Let us begin with the surface that the binder covers. It is built mostly from helices, and it has two characters. One part is greasy, lined with leucines and isoleucines. The other is charged, with arginines and a few acidic residues close together. The target is the small subunit of 3-isopropylmalate dehydratase from Herbaspirillum, an enzyme of leucine biosynthesis, and the chain shown may be one domain of it. Nothing here was tested at the bench: the structures and the verdicts on binding all came from computation.

The target sequence: MTPFVQLTSHLVPIERENVDTDAILPKQYMAMITRQGYGAYLFDSWRYREAGAPGQDNSHRTPYPDFPLNMPVYEGAQILLGGRNFGCGSSREHAVWAIQQHGIRALIASSFADIFYGNCIRNGVLPISLPAETVAALFDLVRQHGRVETTIDLKAQQVRVANQHAEIACSFEIEARHKSSLLLGLDEIGRILAENRTALEKLEARRFVEESWLK

The starting binder: DEEILKLLREMEKLYEKVQYYDKKEDKLKIKIKKVKDKKEEGDEDEEEYEEKEKELKKERKSYLKKWKKTFKKLKFVLKELQKEIKKAKKKQ

Predicted structure:
Amino acid sequence: MTPFVQLTSHLVPIERENVDTDAILPKQYMAMITRQGYGAYLFDSWRYREAGAPGQDNSHRTPYPDFPLNMPVYEGAQILLGGRNFGCGSSREHAVWAIQQHGIRALIASSFADIFYGNCIRNGVLPISLPAETVAALFDLVRQHGRVETTIDLKAQQVRVANQHAEIACSFEIEARHKSSLLLGLDEIGRILAENRTALEKLEARRFVEESWLK
Amino acid sequence: DEEILKLLREMEKLYEKVQYYDKKEDKLKIKIKKVKDKKEEGDEDEEEYEEKEKELKKERKSYLKKWKKTFKKLKFVLKELQKEIKKAKKKQ
């Protein structure tokens, strides 16, 4: 995954306020012992009629056809549009893992819970706060037209929609350290380190056995 | 190869420190916000909260300095790692 510089994608709308970390990733999935595979359970309790469990094959579950993640028009969206106080509730980093692993690279909302905001940055997900009226306008566009191509430029700190239906351009604030972390790709550095740690441990174990054999 | 291994280990140390300082900054930012809210309530403890806010801001600045220094080193080590990977590919 490349560092966050510029992103062009349509929006997937979660038009609710106070979306908490339990909604984003239900508590039963926190028992998973791996860091991977959380993307399949993003908004799990809102997506499917039947309750889910870790490792469950979701192909046997009945999706709610009106929930945005189940709608073809929003498939492949890398930008999630949400309401105020997004990511409230308990400080659950696994919720951000679910967002990231589902393919979401940026969140647009009028506000975010403070701890959730920091967890997004550390996991390579850009949280963008925009004025409530701008977020409402974006929801209206998505409701009216379905796919709304949106461009986020991190260096310029700008969000832009320019099409035959609307032209929206606005700036967003981000602290310098957070911006630098996303531009460098700290999340990707972390993944590279984890992958190489396992390989280095296996290589060192192999060399230790070979050297001991010669003794 | 051995030089790549050294750089990966150094990068890991720096990465962990950057993450540690980043989390400390976030926690202090939240604490400062809470203290500012209580100070604006204008009760009899206003002077106490003013001093606490000042102490928290000083601590936050200290972690920001550590973060900046460590982040700069991490960028340098990452560049050196990329150079060594290119060297290894050319020797193939």
């Amino acid at each position: 995954m490349t560092p966050f510089v510029q992103l062009t994608s349509h929006l997937v709308p979660i038009e609710r306020e106070n979306v908490d970390t339990d909604a984003i990733l239900p508590k039963q999935y926190m028992a998973m012992i791996t860091r991977q595979g959380y993307g399949a359970y993003l908004f799990d309790s809102w997506r499917y009629r039947e309750a889910g469990a870790p490792g469950q094959d979701n192909s046997h579950r009945t999706p709610y056809p009106d929930f945005p993640l189940n709608m073809p028009v929003y498939e492949g969206a890398q930008i999630l549009l949400g309401g105020r106080n997004f990511g409230c509730g308990s400080s659950r980093e696994h919720a951000v893992w679910a967002i990231q692993q589902h393919g979401i690279r940026a969140l647009i909302a009028s506000s975010f819970a403070d701890i959730f905001y920091g967890n997004c940055i550390r996991n390579g997900v850009l949280p963008i706060s925009l004025p409530a009226e701008t977020v409402a306008a974006l929801f209206d566009l998505v409701r009216q037209h379905g796919r709304v191509e949106t461009t986020i430029d991190l260096k310029a700190q700008q969000v832009r929609v320019a099409n035959q239906h609307a032209e929206i351009a606005c700036s967003f604030e981000i602290e310098a350290r957070h911006k630098s972390s996303l531009l460098l790709g700290l999340d990707e550095i972390g993944r590279i380190l984890a992958e190489n740690r396992t390989a280095l441990e296996k290589l060192e174990a192999r060399r230790f056995v070979e050297e001991s054999w010669l003794k | 190869d051995e030089e790549i291994l050294k750089l990966l280990r150094e990068m890991e140390k720096l990465y962990e420190k950057v993450q540690y300082y980043d989390k400390k900054e976030d926690k202090l930012k939240i604490k400062i916000k809470k203290v500012k809210d209580k100070k604006e309530e204008g009760d009899e403890d206003e002077e106490e909260y003013e001093e606490k806010e000042k102490e928290l801001k000083k601590e936050r600045k200290s972690y920001l300095k550590k973060w900046k220094k460590t982040f700069k080193k991490l960028k340098f080590v990452l560049k050196e790692l990329q150079k060594e990977i290119k060297k290894a590919k050319k020797k193939q």

The binder was a minibinder of 92 residues, and two of its helices met the target. In the starting model, Met11 and Tyr15 on the first helix and Phe71 and Leu78 on the second covered the greasy part, around the target's Leu184, Leu186, Ile189 and Leu193. Further along the first helix, Asp22, Glu25 and Asp26 faced the target's Arg122 and Arg177, while Lys29 and Lys33 faced its Glu175 and Asp114. From here on, each design was compared with the best one so far, which I will call the reference.

## Asp26 to Thr

The first design changed Asp26, in the charged stretch of helix 1, to Thr. Following this change, the binder–target complex was predicted to show impaired binding. Asp26 had made salt bridges with the target's Arg122 and Arg177. Thr26 touched Ile115 instead, and the binder's Asp22 gained contact with Arg122. The likely reason is charge: threonine is neutral and could not pair with two arginines. The starting binder remained the reference.

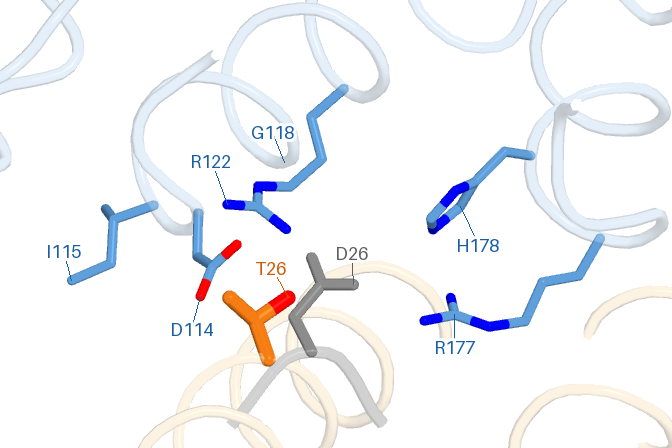
Asp26 to Thr, with the old side chain in gray, the new one in orange and target residues, including Arg122, Arg177 and Ile115, in blue. Each close-up shows one of several predicted models, with close polar atoms joined by dashes; the text follows the consensus of the predictions, so the two can differ.

## Ile30 to Val

Next came Ile30, one turn further along helix 1, changed to Val. When this was modeled, the complex with the target was predicted to be unaffected, or very nearly so. Ile30 had rested against the target's Asp114, and Val30 rested against Ile115. Both side chains are greasy and differ little in size, which probably explains the small effect. The change was not kept.

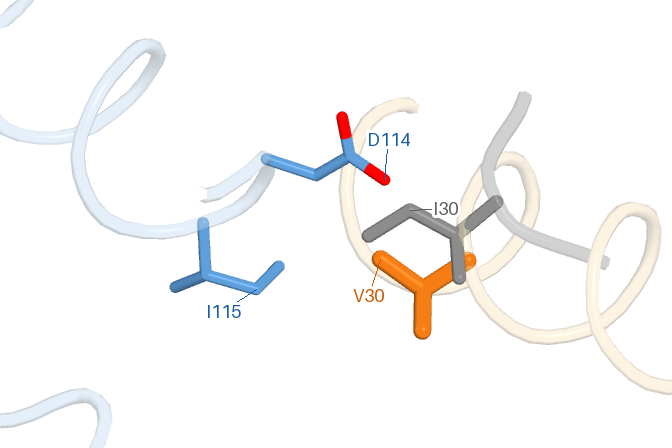
Ile30 to Val, drawn with the target's Asp114 and Ile115.

## Glu12 to Arg

This design changed Glu12, near the start of helix 1, to Arg. For this variant, predicted binding to the target probably improved, and by a plain margin. Glu12 had touched the target's Leu193 and formed a salt bridge with its Arg197. Arg12 kept Leu193, added Leu200, and paired with Glu204 instead. The binder's Arg9 also gained contact with Leu203. A plausible reading is that the longer arginine could reach an acidic partner while still lying against leucines. Arg12 was carried forward into a new reference.

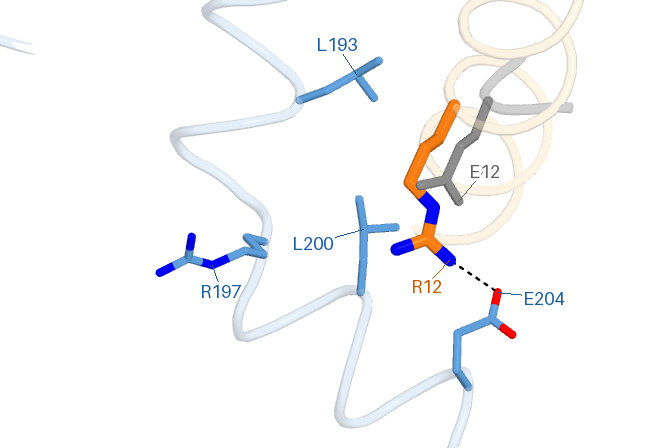
Glu12 to Arg, drawn with the target's Leu193, Arg197, Leu200 and Glu204.

## Gln19 to Met and Lys23 to Tyr

Two changes were made together on helix 1: Gln19 to Met and Lys23 to Tyr. It seems that the pair, when placed in the reference, was unfavorable to predicted binding. Met19 still packed against the target's Arg122, as Gln19 had. Lys23 had also lain along Arg122, despite the like charge, whereas Tyr23 made only marginal contact with it. The binder's Phe71 gained contact with Leu186. The weaker contact at position 23 may have mattered, but this design could not separate the two changes. The reference stayed as it was.

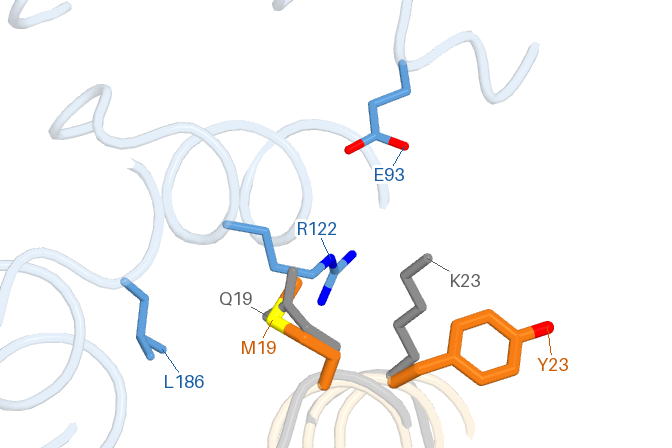
Gln19 to Met and Lys23 to Tyr, drawn with the target's Glu93, Arg122 and Leu186.

## Lys27 to Ala

Here Lys27 on helix 1 became Ala. Binding to the target is what was examined, and the predicted result was near parity with the reference. Neither Lys27 nor Ala27 had a lasting contact with the target, which fits the result. The binder's Ile30 did lose its contact with Ile115, at no clear cost. The change was left out.

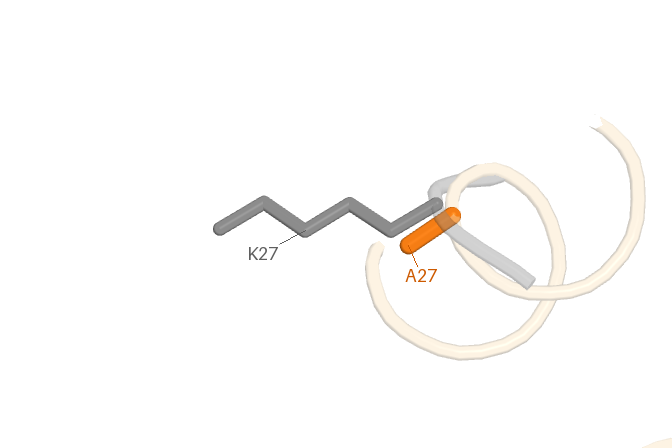
Lys27 to Ala, a position with no target residue close enough to be drawn.

## Lys29 to Gln

Lys29, in the charged stretch of helix 1, was changed to Gln. The predicted affinity of the binder for the target, with the reference for comparison, was about maintained. Lys29 had formed a salt bridge with the target's Glu175. Gln29 formed hydrogen bonds to both Glu175 and Arg177, and the binder's Leu5 gained contact with Ala199. Presumably the new polar contacts made up for the lost charge pair. Lys29 stayed in the reference.

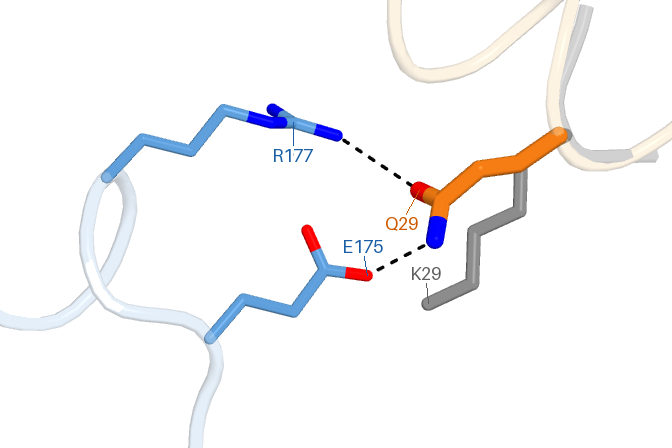
Lys29 to Gln, drawn with the target's Glu175 and Arg177.

## Tyr20 to Phe

This design changed Tyr20 on helix 1 to Phe, which removes one hydroxyl group. Following the change, the binder–target complex was predicted to show essentially unchanged binding. Neither side chain had a steady contact with the target, so there was little at the interface to disturb. The reference kept Tyr20.

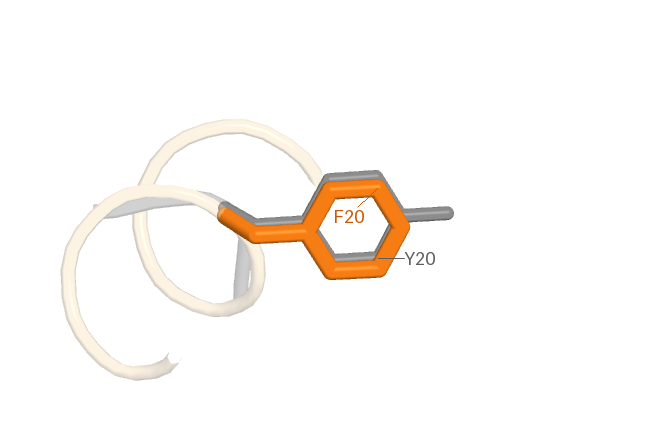
Tyr20 to Phe, another position with no target residue near enough to be drawn.

## Ile30 to Val, on the Arg12 reference

Ile30 to Val was now modeled in the binder carrying Arg12. The complex was again predicted to be about as stable as the reference. Both the old and the new side chain touched the target's Asp114 and Ile115. Valine, slightly smaller and just as greasy, seems to have filled the same role. It was not carried forward.

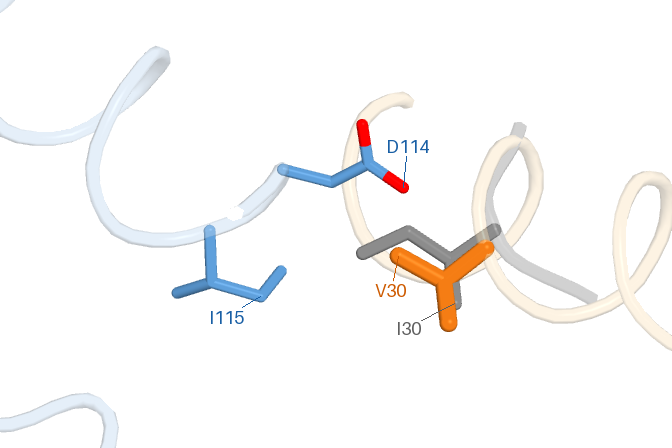
Ile30 to Val in the Arg12 background, drawn with the target's Asp114 and Ile115.

## Lys6 to Glu and Glu25 to Ala

Two changes on helix 1 came together: Lys6 to Glu and Glu25 to Ala. For this double variant, predicted binding to the target probably deteriorated, and by a large margin. Position 6 had no steady target contact before or after. Glu25 had packed against the target's Arg177 and formed a salt bridge with it, while Ala25 had only slight contact with Arg207. The binder also settled in a different pose. Losing the charge at position 25 is a reasonable suspect, though the pair alone did not prove it. The reference stood.

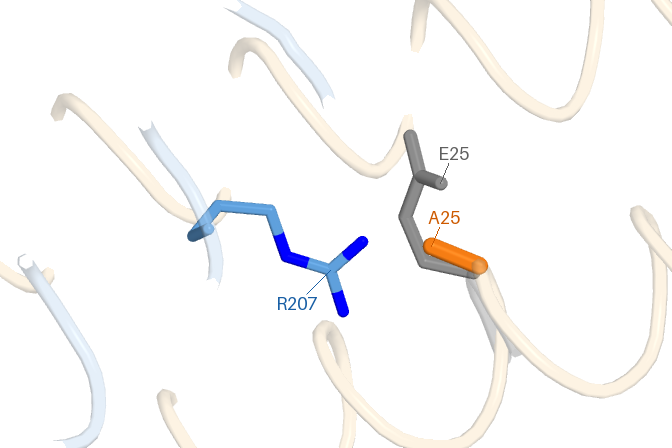
Glu25 to Ala, with the old binder laid onto the new pose and the target's Arg207 drawn.

## Glu25 to Lys

At the same position, Glu25 was changed to Lys. It seems that this change, when placed in the reference, was unfavorable to predicted binding. Lys25 still lay against the target's Arg177, but a salt bridge had become a meeting of like charges. The binder's Arg60, on helix 2, also lost its salt bridge with Glu175. Repulsion between two positive side chains is the likely reason. Glu25 was retained.

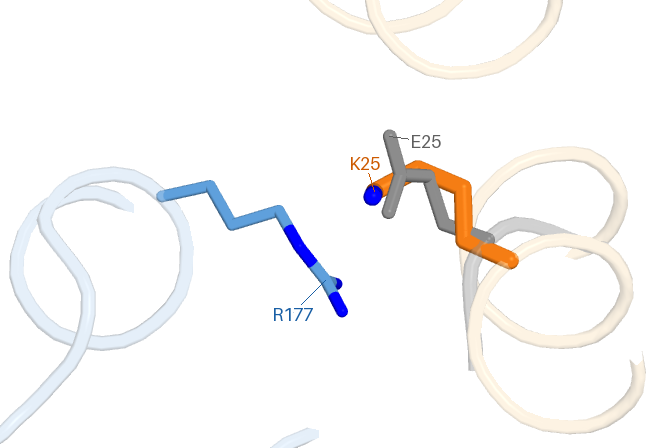
Glu25 to Lys, drawn with the target's Arg177.

## Tyr15 to Ile and Arg60 to Ala

This design paired Tyr15 to Ile on helix 1 with Arg60 to Ala on helix 2. The predicted result for binding was a loss relative to the reference. Tyr15 had covered Leu186, Ile189, Gly190 and Leu193 of the target, and Ile15 let go of Leu193. Ala60 gave up the salt bridge that Arg60 had made with Glu175. Leu8, Arg9 and Met11 each lost a contact as well, while Asp26 gained a hydrogen bond to His178. Lost greasy contact and lost charge pairing could each have contributed, and their shares are unknown. Neither change was kept.

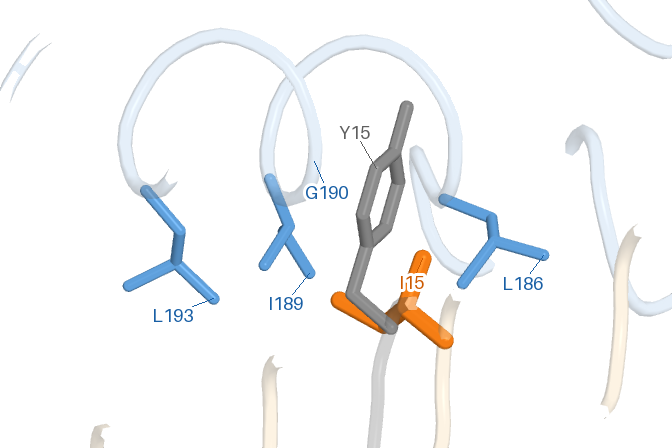
Tyr15 to Ile, drawn with the target's Leu186, Ile189, Gly190 and Leu193.

## Gln19 to Met and Ile30 to Val

Gln19 to Met returned, this time alongside Ile30 to Val. Predicted affinity, with the reference for comparison, was about maintained. Met19 packed on the target's Arg122 just as Gln19 had. Val30 kept Ile115 but not Asp114. The likeliest reading is that both replacements preserved enough contact to make little difference. The reference did not move.

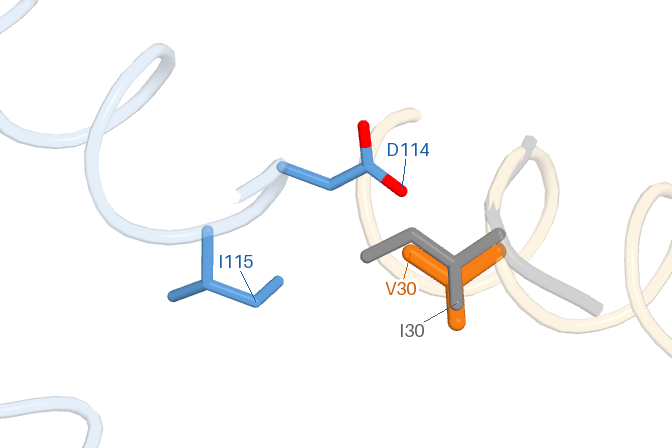
Ile30 to Val from this double change, drawn with the target's Asp114 and Ile115.

## Glu25 to Val and Ile30 to Leu

Position 25 came up again, with Glu25 to Val and Ile30 to Leu combined. Following these changes, the binder–target complex was predicted to show severely impaired binding. Val25 lost the salt bridge with Arg177 and packed on Arg207 instead. Leu30 had no steady target contact, where Ile30 had touched Asp114 and Ile115. Arg60 lost its salt bridge with Glu175 too. Valine's lack of charge probably hurt, but the part played by Leu30 remained open. Both changes were dropped.

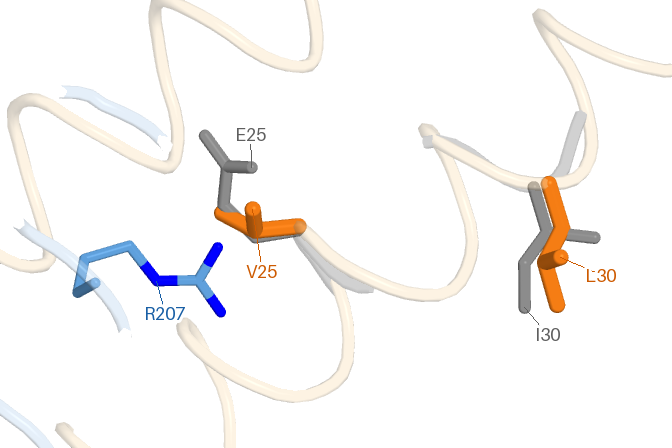
Glu25 to Val and Ile30 to Leu, with the old binder laid onto the new pose and the target's Arg207 drawn.

## Glu25 to Ala, alone

Now Glu25 to Ala was modeled without a companion. The complex with the target was predicted to be strongly destabilized. The salt bridge with Arg177 was gone, Ala25 had little contact with Arg207, and the pose differed once more. So this change was enough by itself for a large predicted loss, without Lys6 to Glu. Alanine is small and uncharged, and probably could not hold the arginine. Glu25 stayed.

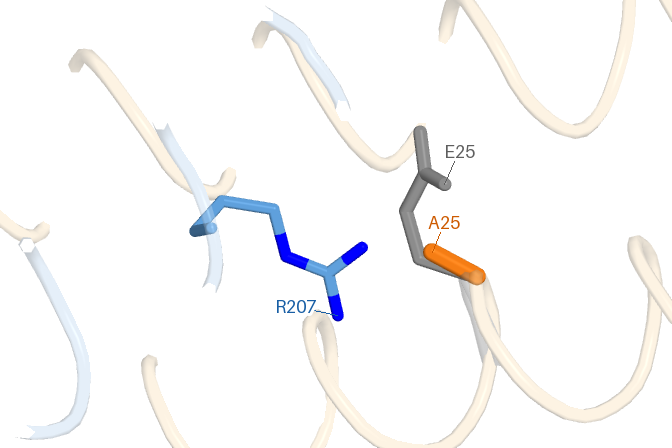
Glu25 to Ala alone, with the old binder laid onto the new pose and the target's Arg207 drawn.

## Lys23 to Tyr, alone

Lys23 to Tyr was likewise modeled by itself. For this variant, predicted binding to the target probably deteriorated, by a plain margin. Tyr23 had no steady target contact, whereas Lys23 had packed along Arg122. Gln19 lost its contact with Arg122, and Arg9 its contact with Leu203. Lost contact is the simplest explanation, though why a lysine should suit a spot beside an arginine was not clear from these contacts. Lys23 was kept.

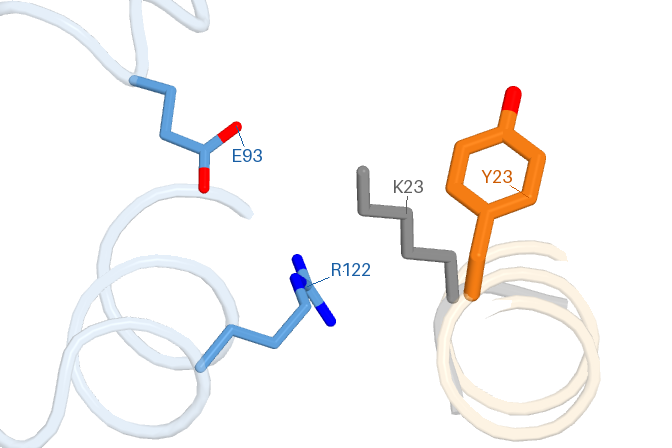
Lys23 to Tyr, drawn with the target's Glu93 and Arg122.

## Met11 to Gln and Phe71 to Asn

This design made two greasy positions polar: Met11 to Gln on helix 1 and Phe71 to Asn on helix 2. It seems that the pair, when placed in the reference, was unfavorable to predicted binding. Gln11 kept the target's Ile189 but lost Leu193. Phe71 had packed on Ser180, Ser181 and Leu184, and Asn71 had little hold on any of them. The pose shifted, with some contacts gained and others lost. Polar side chains probably suited this greasy patch poorly, but the two changes were not separated. The reference was unchanged.

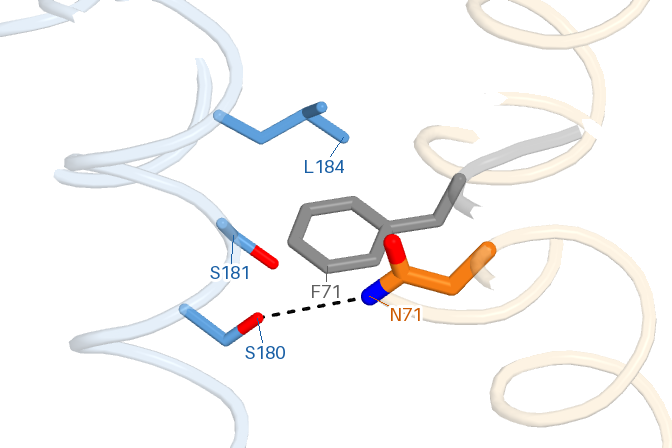
Phe71 to Asn, drawn with the target's Ser180, Ser181 and Leu184.

## Ile30 to Val and Leu78 to Tyr

Here Ile30 to Val was joined by Leu78 to Tyr on helix 2. The predicted result for binding was a plain gain over the reference. Val30 touched Asp114 and Ile115, as Ile30 had. Tyr78 kept Leu78's contacts with Leu184 and Ile189 and added Ile192, while Arg9 lost Leu203. Since Ile30 to Val had made little difference alone, the larger tyrosine probably brought most of the gain, though it was never modeled by itself. Both changes were carried forward.

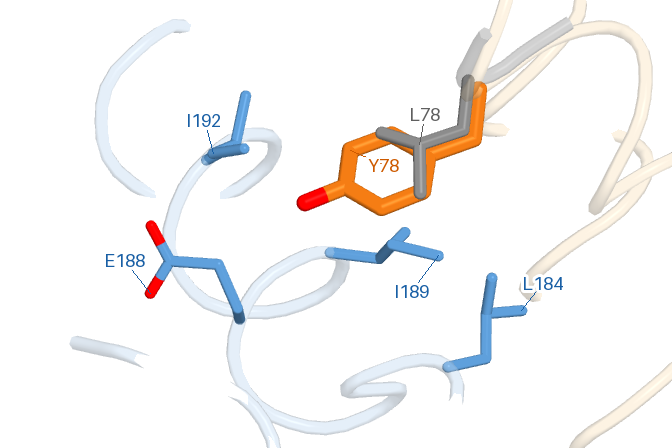
Leu78 to Tyr, drawn with the target's Leu184, Glu188, Ile189 and Ile192.

## The final design

That last design was the best overall. It differed from the starting binder by Glu12 to Arg, Ile30 to Val and Leu78 to Tyr, and it was predicted to bind far better than the start.

The final binder: DEEILKLLREMRKLYEKVQYYDKKEDKLKVKIKKVKDKKEEGDEDEEEYEEKEKELKKERKSYLKKWKKTFKKLKFVYKELQKEIKKAKKKQ

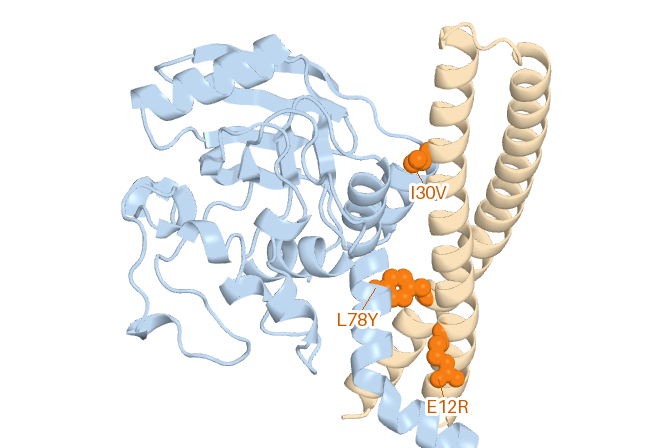
The whole final complex, with the target in pale blue, the binder in pale orange and the changed side chains as orange spheres.

## What this target wants from a binder

The predictions favored a binder that answers both characters of this surface. Opposite the target's Arg122 and Arg177, they favored acidic side chains. Glu25 was the clearest case: alanine alone cost a great deal, lysine was worse than glutamate, and valine did badly in a pair. Asp26 also mattered, since threonine weakened predicted binding. Lys23 was better kept than replaced by tyrosine, and in the final model it paired with the target's Glu93.

Near the target's Glu204, they favored arginine at position 12, which could also lie against leucines. Over the greasy patch, they favored large, greasy or aromatic side chains. Tyr78 probably helped, and Met11, Tyr15 and Phe71 looked worth keeping, although those three were only changed in pairs. Arg60 carries the same doubt.

Other positions were forgiving. Valine served as well as isoleucine at 30, glutamine replaced lysine at 29, and methionine at 19 made little difference beside Val30. Positions 20 and 27 had no steady target contact, and the single changes modeled there hardly mattered. What to avoid, on these predictions, is removing or reversing the negative charge that faces the arginines, and probably placing polar side chains over the greasy patch.